Antibody variants against a weevil Mos1 transposase domain

The antibody covered a largely helical, lysine- and arginine-rich surface, with its adjoining loops, on the Mos1 transposase HTH domain-containing protein of Rhynchophorus ferrugineus. All structures and binding effects described here were computed, and none was measured.

Target sequence: MDKKEFRVLIKYCFVKGKNTVQAKTWLDAEFPDTTPGKSTIKYWYAKFTRGDMSTEDGERSGRPKEVFTEKNI

Starting antibody Fv: VH: EVQLVESGGGVVQPGGSLRLSCAASGFTFKKYDMHWVRQAPGKGLEWVSVILVDIGEIYYADSVKGRFSISRDDSKNSLYLQMNSLRTEDTALYYCAKSRPPVDDDGYYDDSAMDVWGQGTTVTVSS VL: QSVLTQPPSASGTPGQRVTISCSGSSSNIGSDYVNWYQQLPGTAPKLLIYSNNKRPSGVPDRFSGSKSGTSASLAISGLQSEDEADYYCAALDDNDNAVFGGGTKLTVL

Here is the predicted structure of the unmutated complex.
């Protein structure tokens, strides 16, 4: 699975209200040894939490605050 | 040239306080997470704290939680560590370190790596 | 008492390949990226490997990293006398704390 396909799956996890640990666990079960690290998932979650639902590349720094990964879709 | 310069180390008695500073240059300071890492004499590296960009979220190692306070001043390109209630086990060389850019060609966004380190400032806690 | 476990020492002769192991758990190495640092005597640490297996600019390709499950490995091929240093693995844990290995002192014989 390529990097753009993983971004769509990460977005799915976010929309379903999984936190980043739950998302990593679910993706690892489906794609052993090929899932991006949890830091990559946190990067996308931070972007989505800001309301930017695009999966395009962008500039970002820092780790997301865990509170914004709570289930409130 | 990317550069980090620590200062403010010294000798202090147990229970005392010190404030460490780290002056950054050669990069856009406000765009990067900043860390403190320490190394006791003859020992390995021990992570102390990080302050993130954006919302400024802060994390501490359990060994310093409640005693140390990290802060940053983006207008002065400076990172700080306020150390209170110092103990002899806090004796170490204290480094500041900059996270690397999170963007990766393979689509991996890894900001956990510390790509530039200062030379450290020595803190000695003894009676 | 490092969270990540490394052998305290390793050795090799010039030209050999040496590996340094790093053992963690599902909460750190098993879920996020591994970094490696080289610390030459009397100097600050230098980033050697990031994102499990990537080299920063200026790091020779004889240094390589790998990860499998909850363990990581640093390999140094074509060992040189200047590779004599301390080597540390690091990762984030589930609490966004960085954790280091205890370090491995590499001796070039």
């Amino acid at each position: 699975m390529d990097k753009k396909e993983f971004r769509v799956l990460i977005k799915y996890c976010f929309v379903k209200g999984k936190n980043t640990v739950q998302a990593k666990t679910w993706l690892d079960a489906e794609f052993p040894d090929t899932t991006p690290g949890k830091s990559t998932i946190k990067y996308w979650y931070a972007k989505f939490t800001r309301g930017d639902m695009s999966t395009e590349d962008g500039e970002r720094s820092g780790r997301p605050k865990e509170v914004f990964t709570e289930k409130n879709i | 040239e990317v550069q980090l310069v620590e200062s403010g180390g010294g000798v202090v008695q147990p229970g005392g306080s010190l404030r460490l500073s780290c002056a950054a240059s050669g990069f856009t300071f406000k765009k990067y997470d900043m860390h403190w890492v320490r190394q006791a004499p003859g020992k390995g590296l021990e992570w102390v704290s990080v302050i993130l960009v954006d919302i400024g979220e802060i994390y501490y190692a359990d060994s310093v939680k409640g005693r140390f306070s990290i802060s940053r001043d983006d207008s002065k390109n400076s990172l700080y560590l306020q150390m209170n209630s110092l103990r002899t086990e806090d004796t170490a060389l204290y480094y500041c370190a900059k996270s690397r850019p999170p963007v990766d060609d393979d689509g991996y966004y890894d900001d956990s790596a510390m790509d530039v380190w200062g030379q450290g400032t020595t803190v000695t806690v003894s009676s | 008492q490092s969270v990540l476990t490394q052998p305290p020492s390793a050795s090799g002769t010039p030209g050999q390949r040496v590996t340094i192991s790093c053992s963690g758990s599902s909460s750190n190495i098993g879920s996020d990226y591994v970094n490696w640092y080289q610390q030459l005597p009397g100097t600050a640490p230098k980033l050697l490997i990031y994102s499990n297996n990537k080299r920063p600019s200026g790091v020779p390709d004889r240094f390589s990293g790998s990860k499998s499950g909850t363990s990581a490995s640093l390999a140094i091929s074509g060992l040189q006398s200047e590779d004599e240093a301390d080597y540390y693995c690091a990762a984030l844990d589930d609490n966004d704390n960085a954790v280091f290995g205890g370090g491995t002192k590499l001796t070039v014989l």

Numbering runs sequentially along each chain. At the outset, the heavy chain reached target Lys3, Arg7, Thr40, Tyr43, Trp44 and the stretch from Asp57 to Lys65, while the light chain mainly covered target Gly37 to Lys42.

1. Heavy-chain I55Q in CDR-H2, with Y108L, Y109V and D111Q in CDR-H3, ranked lower than the starting design and gave no reliable pose. Heavy-chain Tyr109 had hydrogen-bonded to target Arg7 and Asp57 and rested against Thr40, Tyr43 and Trp44. Valine lacks both ring and hydroxyl, making that swap the likeliest cause, since the other three positions had contributed little contact.

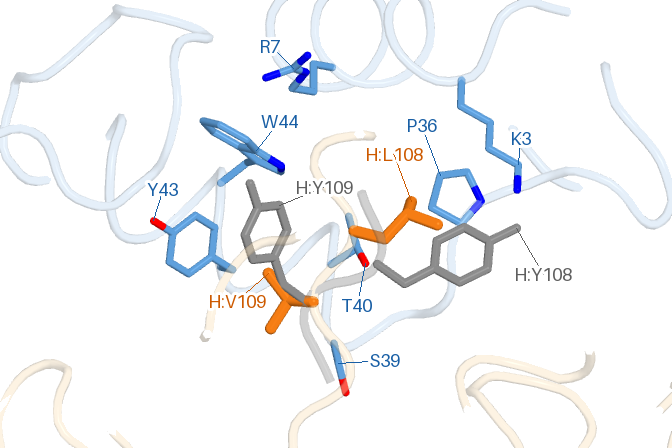
Heavy-chain Y109V and Y108L near target Arg7, Thr40, Tyr43 and Trp44, with old side chains gray, new ones orange and target residues blue. Each close-up shows one of several predicted models, with close polar atoms joined by dashes; the description keeps to bonds found in a majority of the models.

2. Heavy-chain Y32T (CDR-H1), I55F and Y109W together ranked far lower. Of the replaced residues, only Tyr109 had been firmly engaged. Tryptophan is still aromatic, but it is bulkier and has no hydroxyl, which may explain why no convincing complex emerged.

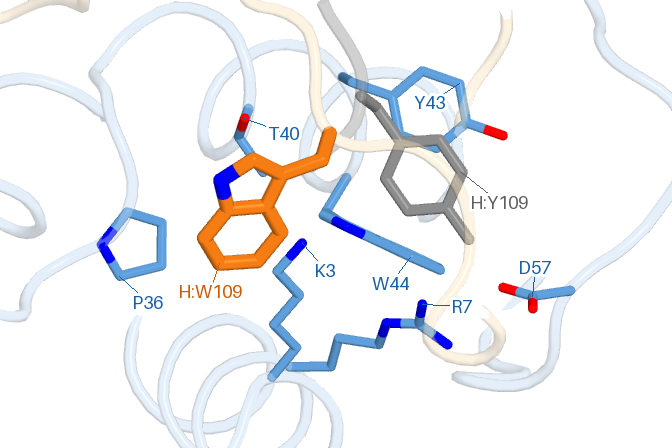
Heavy-chain Y109W near target Arg7, Tyr43, Trp44 and Asp57.

3. Heavy-chain Y59F and G107D, with light-chain Y33F in CDR-L1, were predicted to diminish binding sharply. Light-chain Tyr33 had hydrogen-bonded to target Thr40 and the Gly37 backbone, which a phenylalanine side chain cannot do. Adding a side chain at heavy-chain Gly107 might also have strained CDR-H3, but the pose was too uncertain to tell.

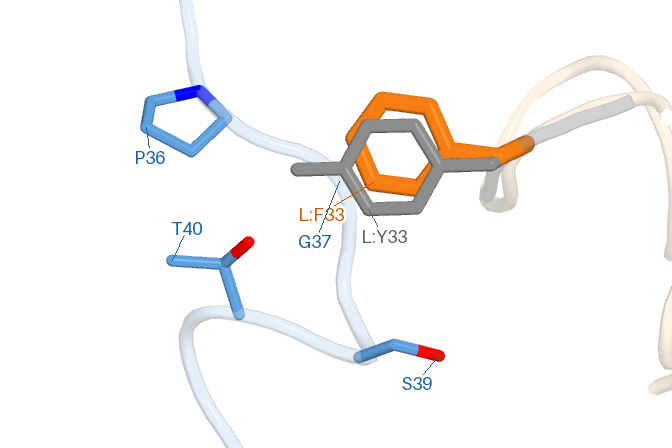
Light-chain Y33F, overlaid on the earlier pose, near target Gly37, Ser39 and Thr40.

4. A variant combining heavy-chain V103A with light-chain S31V and D94Y ranked much lower and had no dependable pose. Light-chain Asp94, in CDR-L3, had formed a salt bridge with target Lys38, and tyrosine removed the necessary charge. Light-chain Ser31 had bonded to that lysine backbone to backbone, an arrangement a branched valine might disturb.

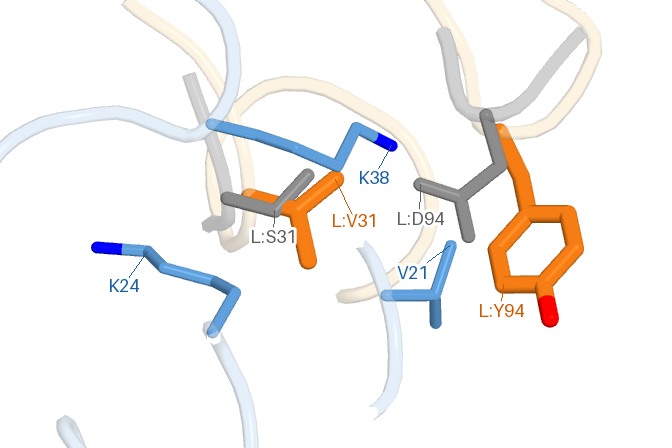
Light-chain S31V and D94Y, overlaid on the earlier pose, near target Lys24 and Lys38.

5. Heavy-chain S99G, V103K and D111P, all in CDR-H3, plus light-chain L92R were predicted to boost binding, and this variant became the running best. The pose moved. Heavy-chain Pro111 now lay against target Ser39, Lys103 grazed target Asp57 and Gly58, and light-chain Arg92 brushed target Lys38 and Ser39, whereas the leucine had packed on Arg63. Heavy-chain Asp54 gained contact with target Tyr43, while heavy-chain Tyr109 left Trp44. Proline and glycine may have reshaped the loop, though no swap could be credited individually.

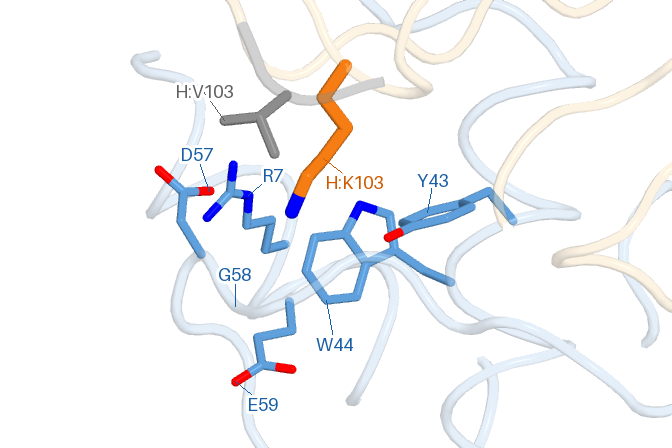
Heavy-chain V103K near target Asp57, Gly58 and Glu59.

6. On that background, heavy-chain D54I in CDR-H2 ranked higher and was carried forward. The aspartate had made a salt bridge with target Arg60 and hydrogen bonds to Arg50 and Ser61. Isoleucine kept only the packing against target Tyr43, while heavy-chain Gly107 gained a backbone hydrogen bond to target Trp44. A nonpolar neighbor apparently suited the Tyr43 ring well enough to outweigh the lost polar contacts.

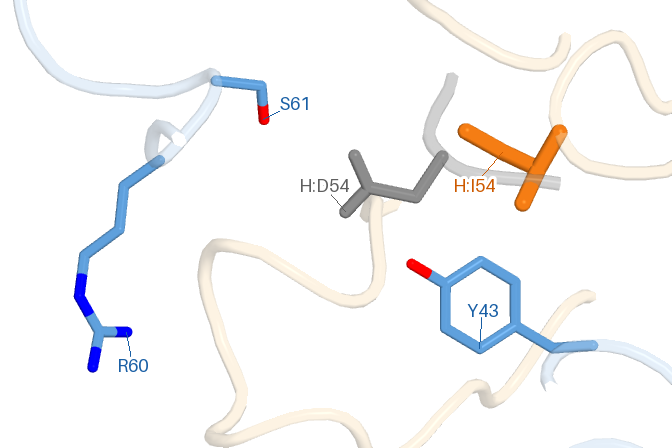
Heavy-chain D54I near target Tyr43, Arg60 and Ser61.

7. Heavy-chain P101R and D104S with light-chain D32L and D94E were predicted to be very harmful, leaving no credible pose. Neither heavy-chain residue had held a stable contact. Light-chain Asp32, in CDR-L1, had hydrogen-bonded to both the side chain and backbone of target Ser39, which leucine's side chain cannot do. Light-chain Glu94 kept the charge that had paired with target Lys38, so D32L seemed the stronger suspect.

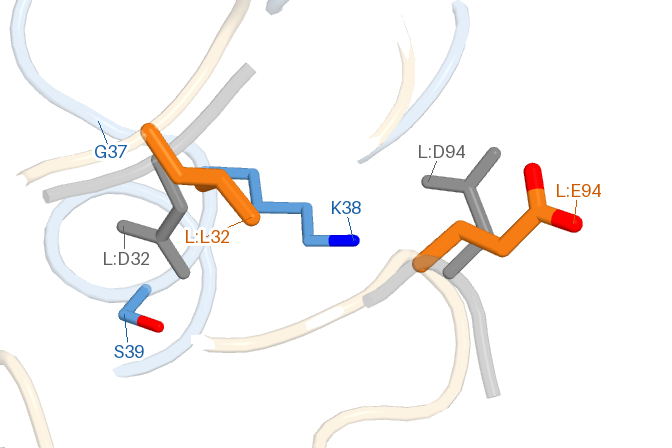
Light-chain D32L and D94E, overlaid on the earlier pose, near target Lys38 and Ser39.

8. Heavy-chain I55W alone ranked far lower. In the running best, this CDR-H2 isoleucine had nestled against target Lys42, Tyr43 and Ala46. Tryptophan lay on Ala46 and Arg50 instead, the antibody shifted, and heavy-chain Glu57 and Tyr59 lost their bonds to target Lys42. The double ring was probably too large for the original site.

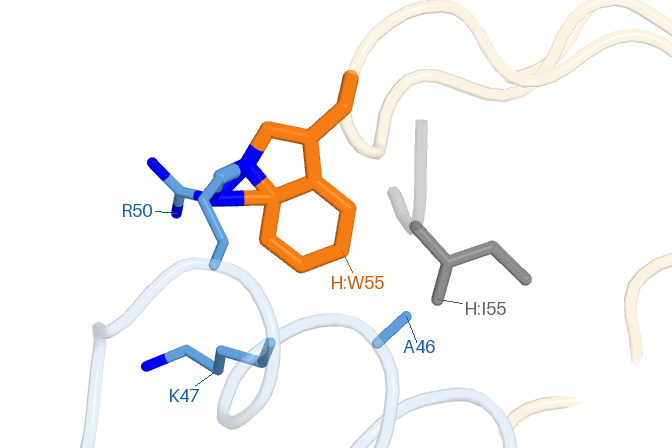
Heavy-chain I55W, with the old binder overlaid on the new pose, near target Ala46, Lys47 and Arg50.

9. Light-chain N97Q was predicted to be harmless but no improvement, so the running best stood. Neither amide made lasting contact with the target from this CDR-L3 position.

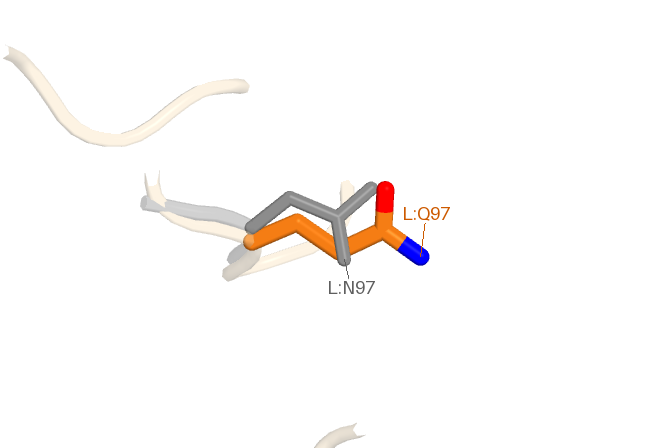
Light-chain N97Q, with no target residue near enough to draw.

10. With heavy-chain P101V, D105N and Y109T and light-chain D32Y, the design ranked far lower and could not be placed reliably. Heavy-chain Tyr109 now packed against target Ser39 and Tyr43, a surface that threonine would struggle to cover. A bulky tyrosine also replaced the light-chain carboxylate bonded to target Ser39. Either change could have been responsible.

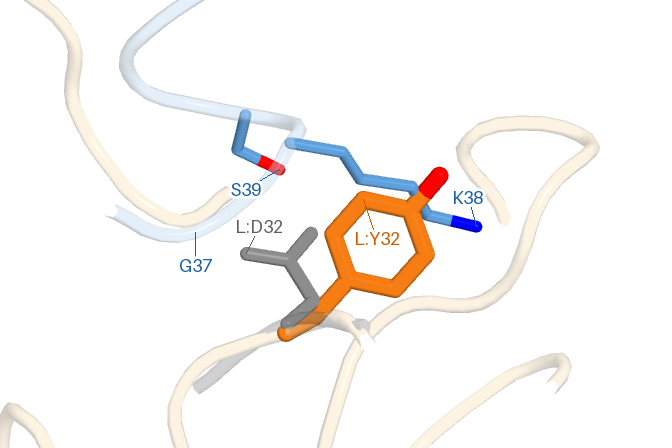
Light-chain D32Y, overlaid on the earlier pose, near target Gly37, Lys38 and Ser39.

11. Heavy-chain D106L with light-chain S31R and D32S was predicted to diminish binding greatly. Heavy-chain Asp106, in CDR-H3, had formed a salt bridge with target Lys3, and light-chain Asp32 had held target Ser39. Removing two acids and adding an arginine probably suited this basic surface poorly, although no trustworthy pose was available to check.

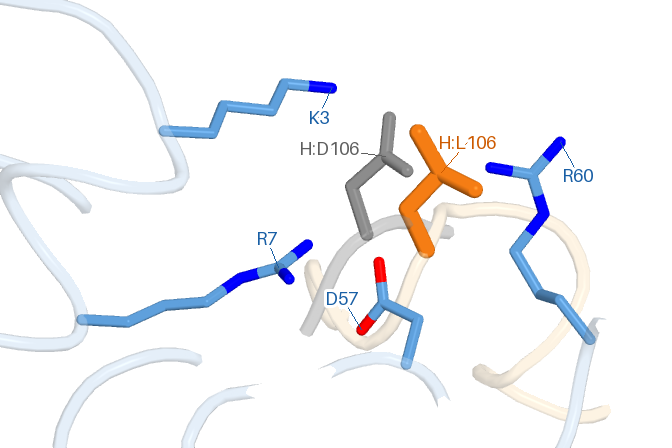
Heavy-chain D106L near target Lys3, Arg7, Asp57 and Arg60.

12. Heavy-chain L52N (CDR-H2) and P101N (CDR-H3) with light-chain N97Q were predicted to be helpful, giving a new running best. None of these positions held a stable target contact before or after. The pose shifted and heavy-chain Glu57 lost its salt bridge to target Lys42, so the contacts did not explain the gain. Since N97Q alone had been neutral, the heavy-chain pair may have acted through loop shape.

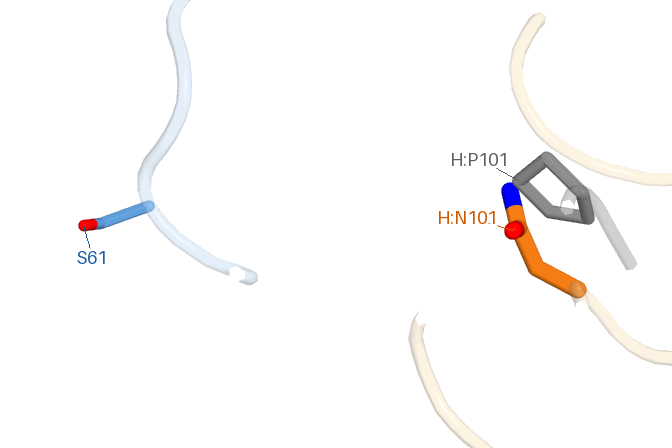
Heavy-chain P101N near target Ser61.

13. Heavy-chain D106M and Y109V, combined with light-chain D32S and Y33F, ranked much lower. The swaps removed the charge facing target Lys3, the ring against Tyr43, the carboxylate at Ser39 and the hydroxyl at Gly37 and Thr40. No plausible complex remained, and the losses could not be separated.

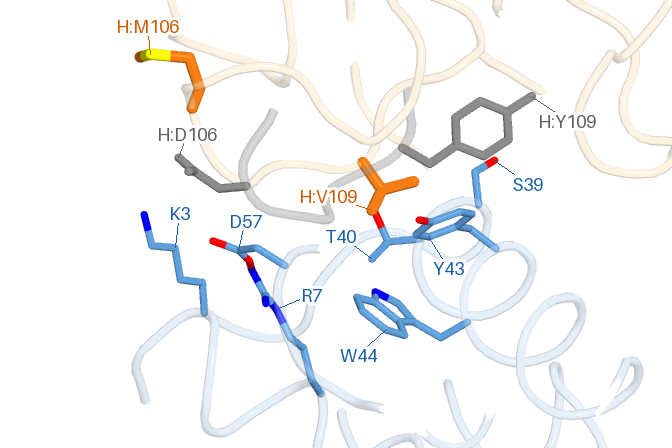
Heavy-chain D106M and Y109V, overlaid on the earlier pose, near target Lys3, Arg7, Ser39 and Tyr43.

14. Light-chain D32T, Y33V, R92F and D93N were together predicted to be strongly harmful, with the pose unresolved. Light-chain Asp32 and Tyr33 had hydrogen-bonded along target Gly37, Ser39 and Thr40, and short, branched replacements probably could not reproduce that network. Light-chain Arg92 had made only glancing contact, while Asp93 had a backbone hydrogen bond to target Lys38.

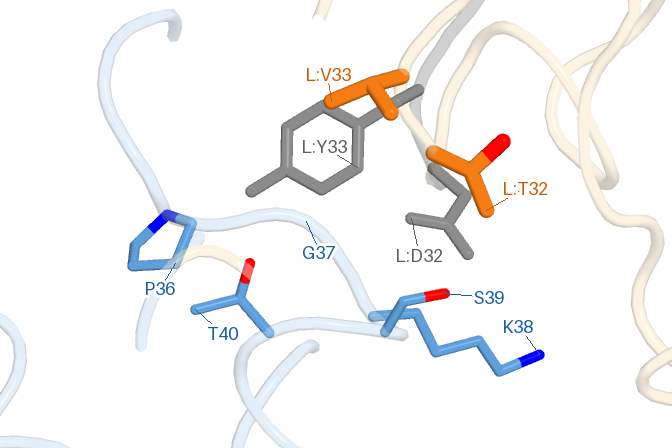
Light-chain D32T and Y33V near target Gly37, Lys38, Ser39 and Thr40.

15. Heavy-chain G56L and Y109S with light-chain Y33A ranked far below the running best and yielded no reliable pose. Heavy-chain Gly56 had no steady contact, but the two tyrosines had together covered target Gly37, Ser39, Thr40 and Tyr43. Serine and alanine would presumably leave much of that patch bare.

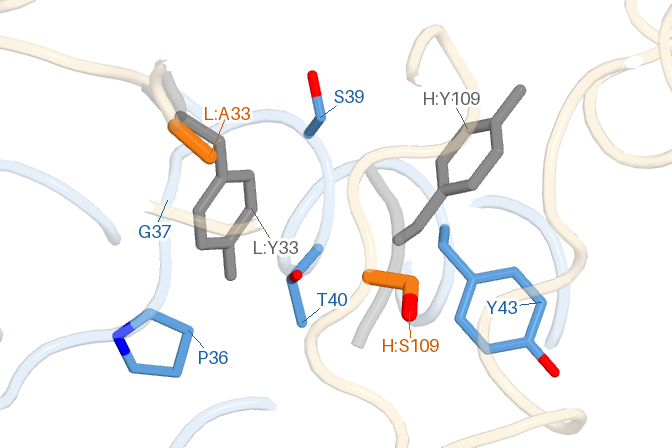
Heavy-chain Y109S and light-chain Y33A, overlaid on the earlier pose, near target Gly37, Ser39, Thr40 and Tyr43.

16. Heavy-chain I55Y and D106E with light-chain S31H ranked about level with the running best and were not kept. Heavy-chain Tyr55, unlike tryptophan, stayed on target Lys42 and Tyr43, and it hydrogen-bonded to the Ser39 backbone. Heavy-chain Glu106 kept the salt bridge to target Lys3. Light-chain His31 preserved the backbone bond to target Lys38 and added packing there and on Lys24. The pose shifted, however, and light-chain Ser27 and Asp93 lost their bonds to target Lys38, perhaps cancelling the gains.

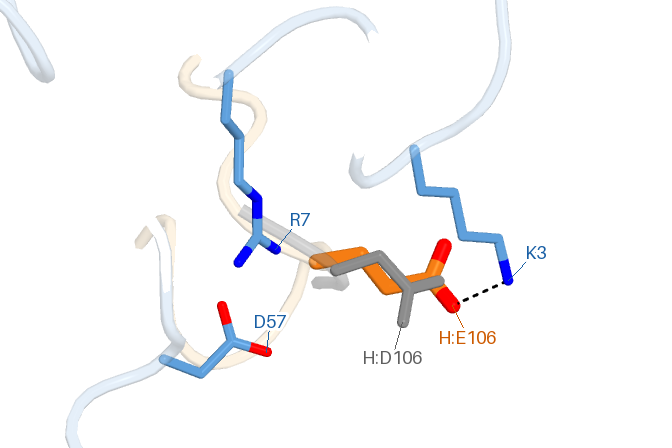
Heavy-chain D106E near target Lys3, Arg7 and Asp57.

17. Heavy-chain D106E by itself was predicted to be harmless, without displacing the running best. Glutamate retained the salt bridge to target Lys3 and the backbone hydrogen bond to Arg7, touched Arg60, and no longer sat close to the like-charged target Asp57. Either acid length appeared to serve.

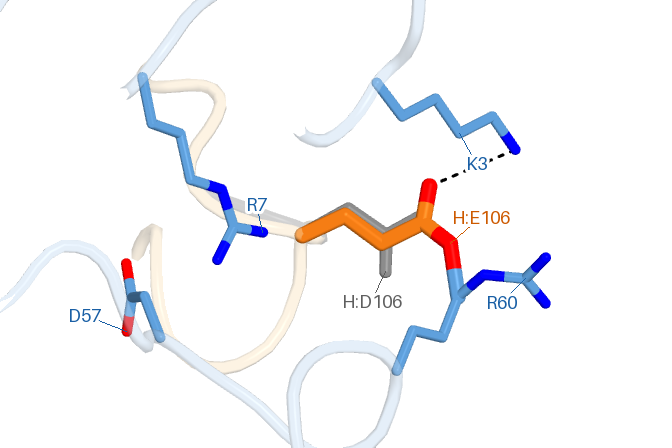
Heavy-chain D106E near target Lys3, Arg7, Asp57 and Arg60.

The best design overall was variant 12, which ranked far higher than the start and had a confidently predicted interface. It carried heavy-chain L52N, D54I, S99G, P101N, V103K and D111P, and light-chain L92R and N97Q.

Final antibody Fv: VH: EVQLVESGGGVVQPGGSLRLSCAASGFTFKKYDMHWVRQAPGKGLEWVSVINVIIGEIYYADSVKGRFSISRDDSKNSLYLQMNSLRTEDTALYYCAKGRNPKDDDGYYDPSAMDVWGQGTTVTVSS VL: QSVLTQPPSASGTPGQRVTISCSGSSSNIGSDYVNWYQQLPGTAPKLLIYSNNKRPSGVPDRFSGSKSGTSASLAISGLQSEDEADYYCAARDDNDQAVFGGGTKLTVL

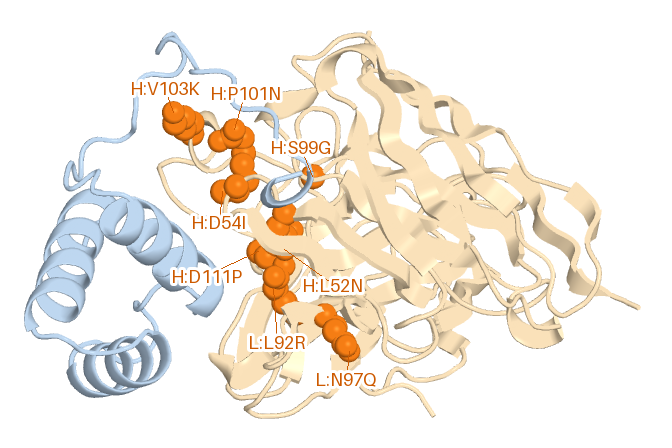
The final complex, with the target pale blue, the binder pale orange and side chains that differ from the start as orange spheres.

The predictions favored a binder that met the target's lysines with acids: heavy-chain Asp106 or Glu106 for target Lys3, and light-chain Asp94 and Asp96 for target Lys38 and Lys42. Around target Tyr43 they favored nonpolar packing from heavy-chain Ile54, Ile55 and Pro102, together with the ring of Tyr109. Target Gly37 to Thr40 called for hydrogen-bonding partners, supplied by light-chain Asp32 and Tyr33, with heavy-chain Pro111 packed against target Ser39.

The clearest thing to avoid was tryptophan at heavy-chain position 55, although tyrosine was tolerated there alongside other swaps. Every variant that replaced heavy-chain Tyr109, light-chain Asp32 or light-chain Tyr33, or removed the acid at heavy-chain position 106, also ranked lower. Those swaps always came in combination, so the predictions favored preserving these residues as a set without establishing what each was worth.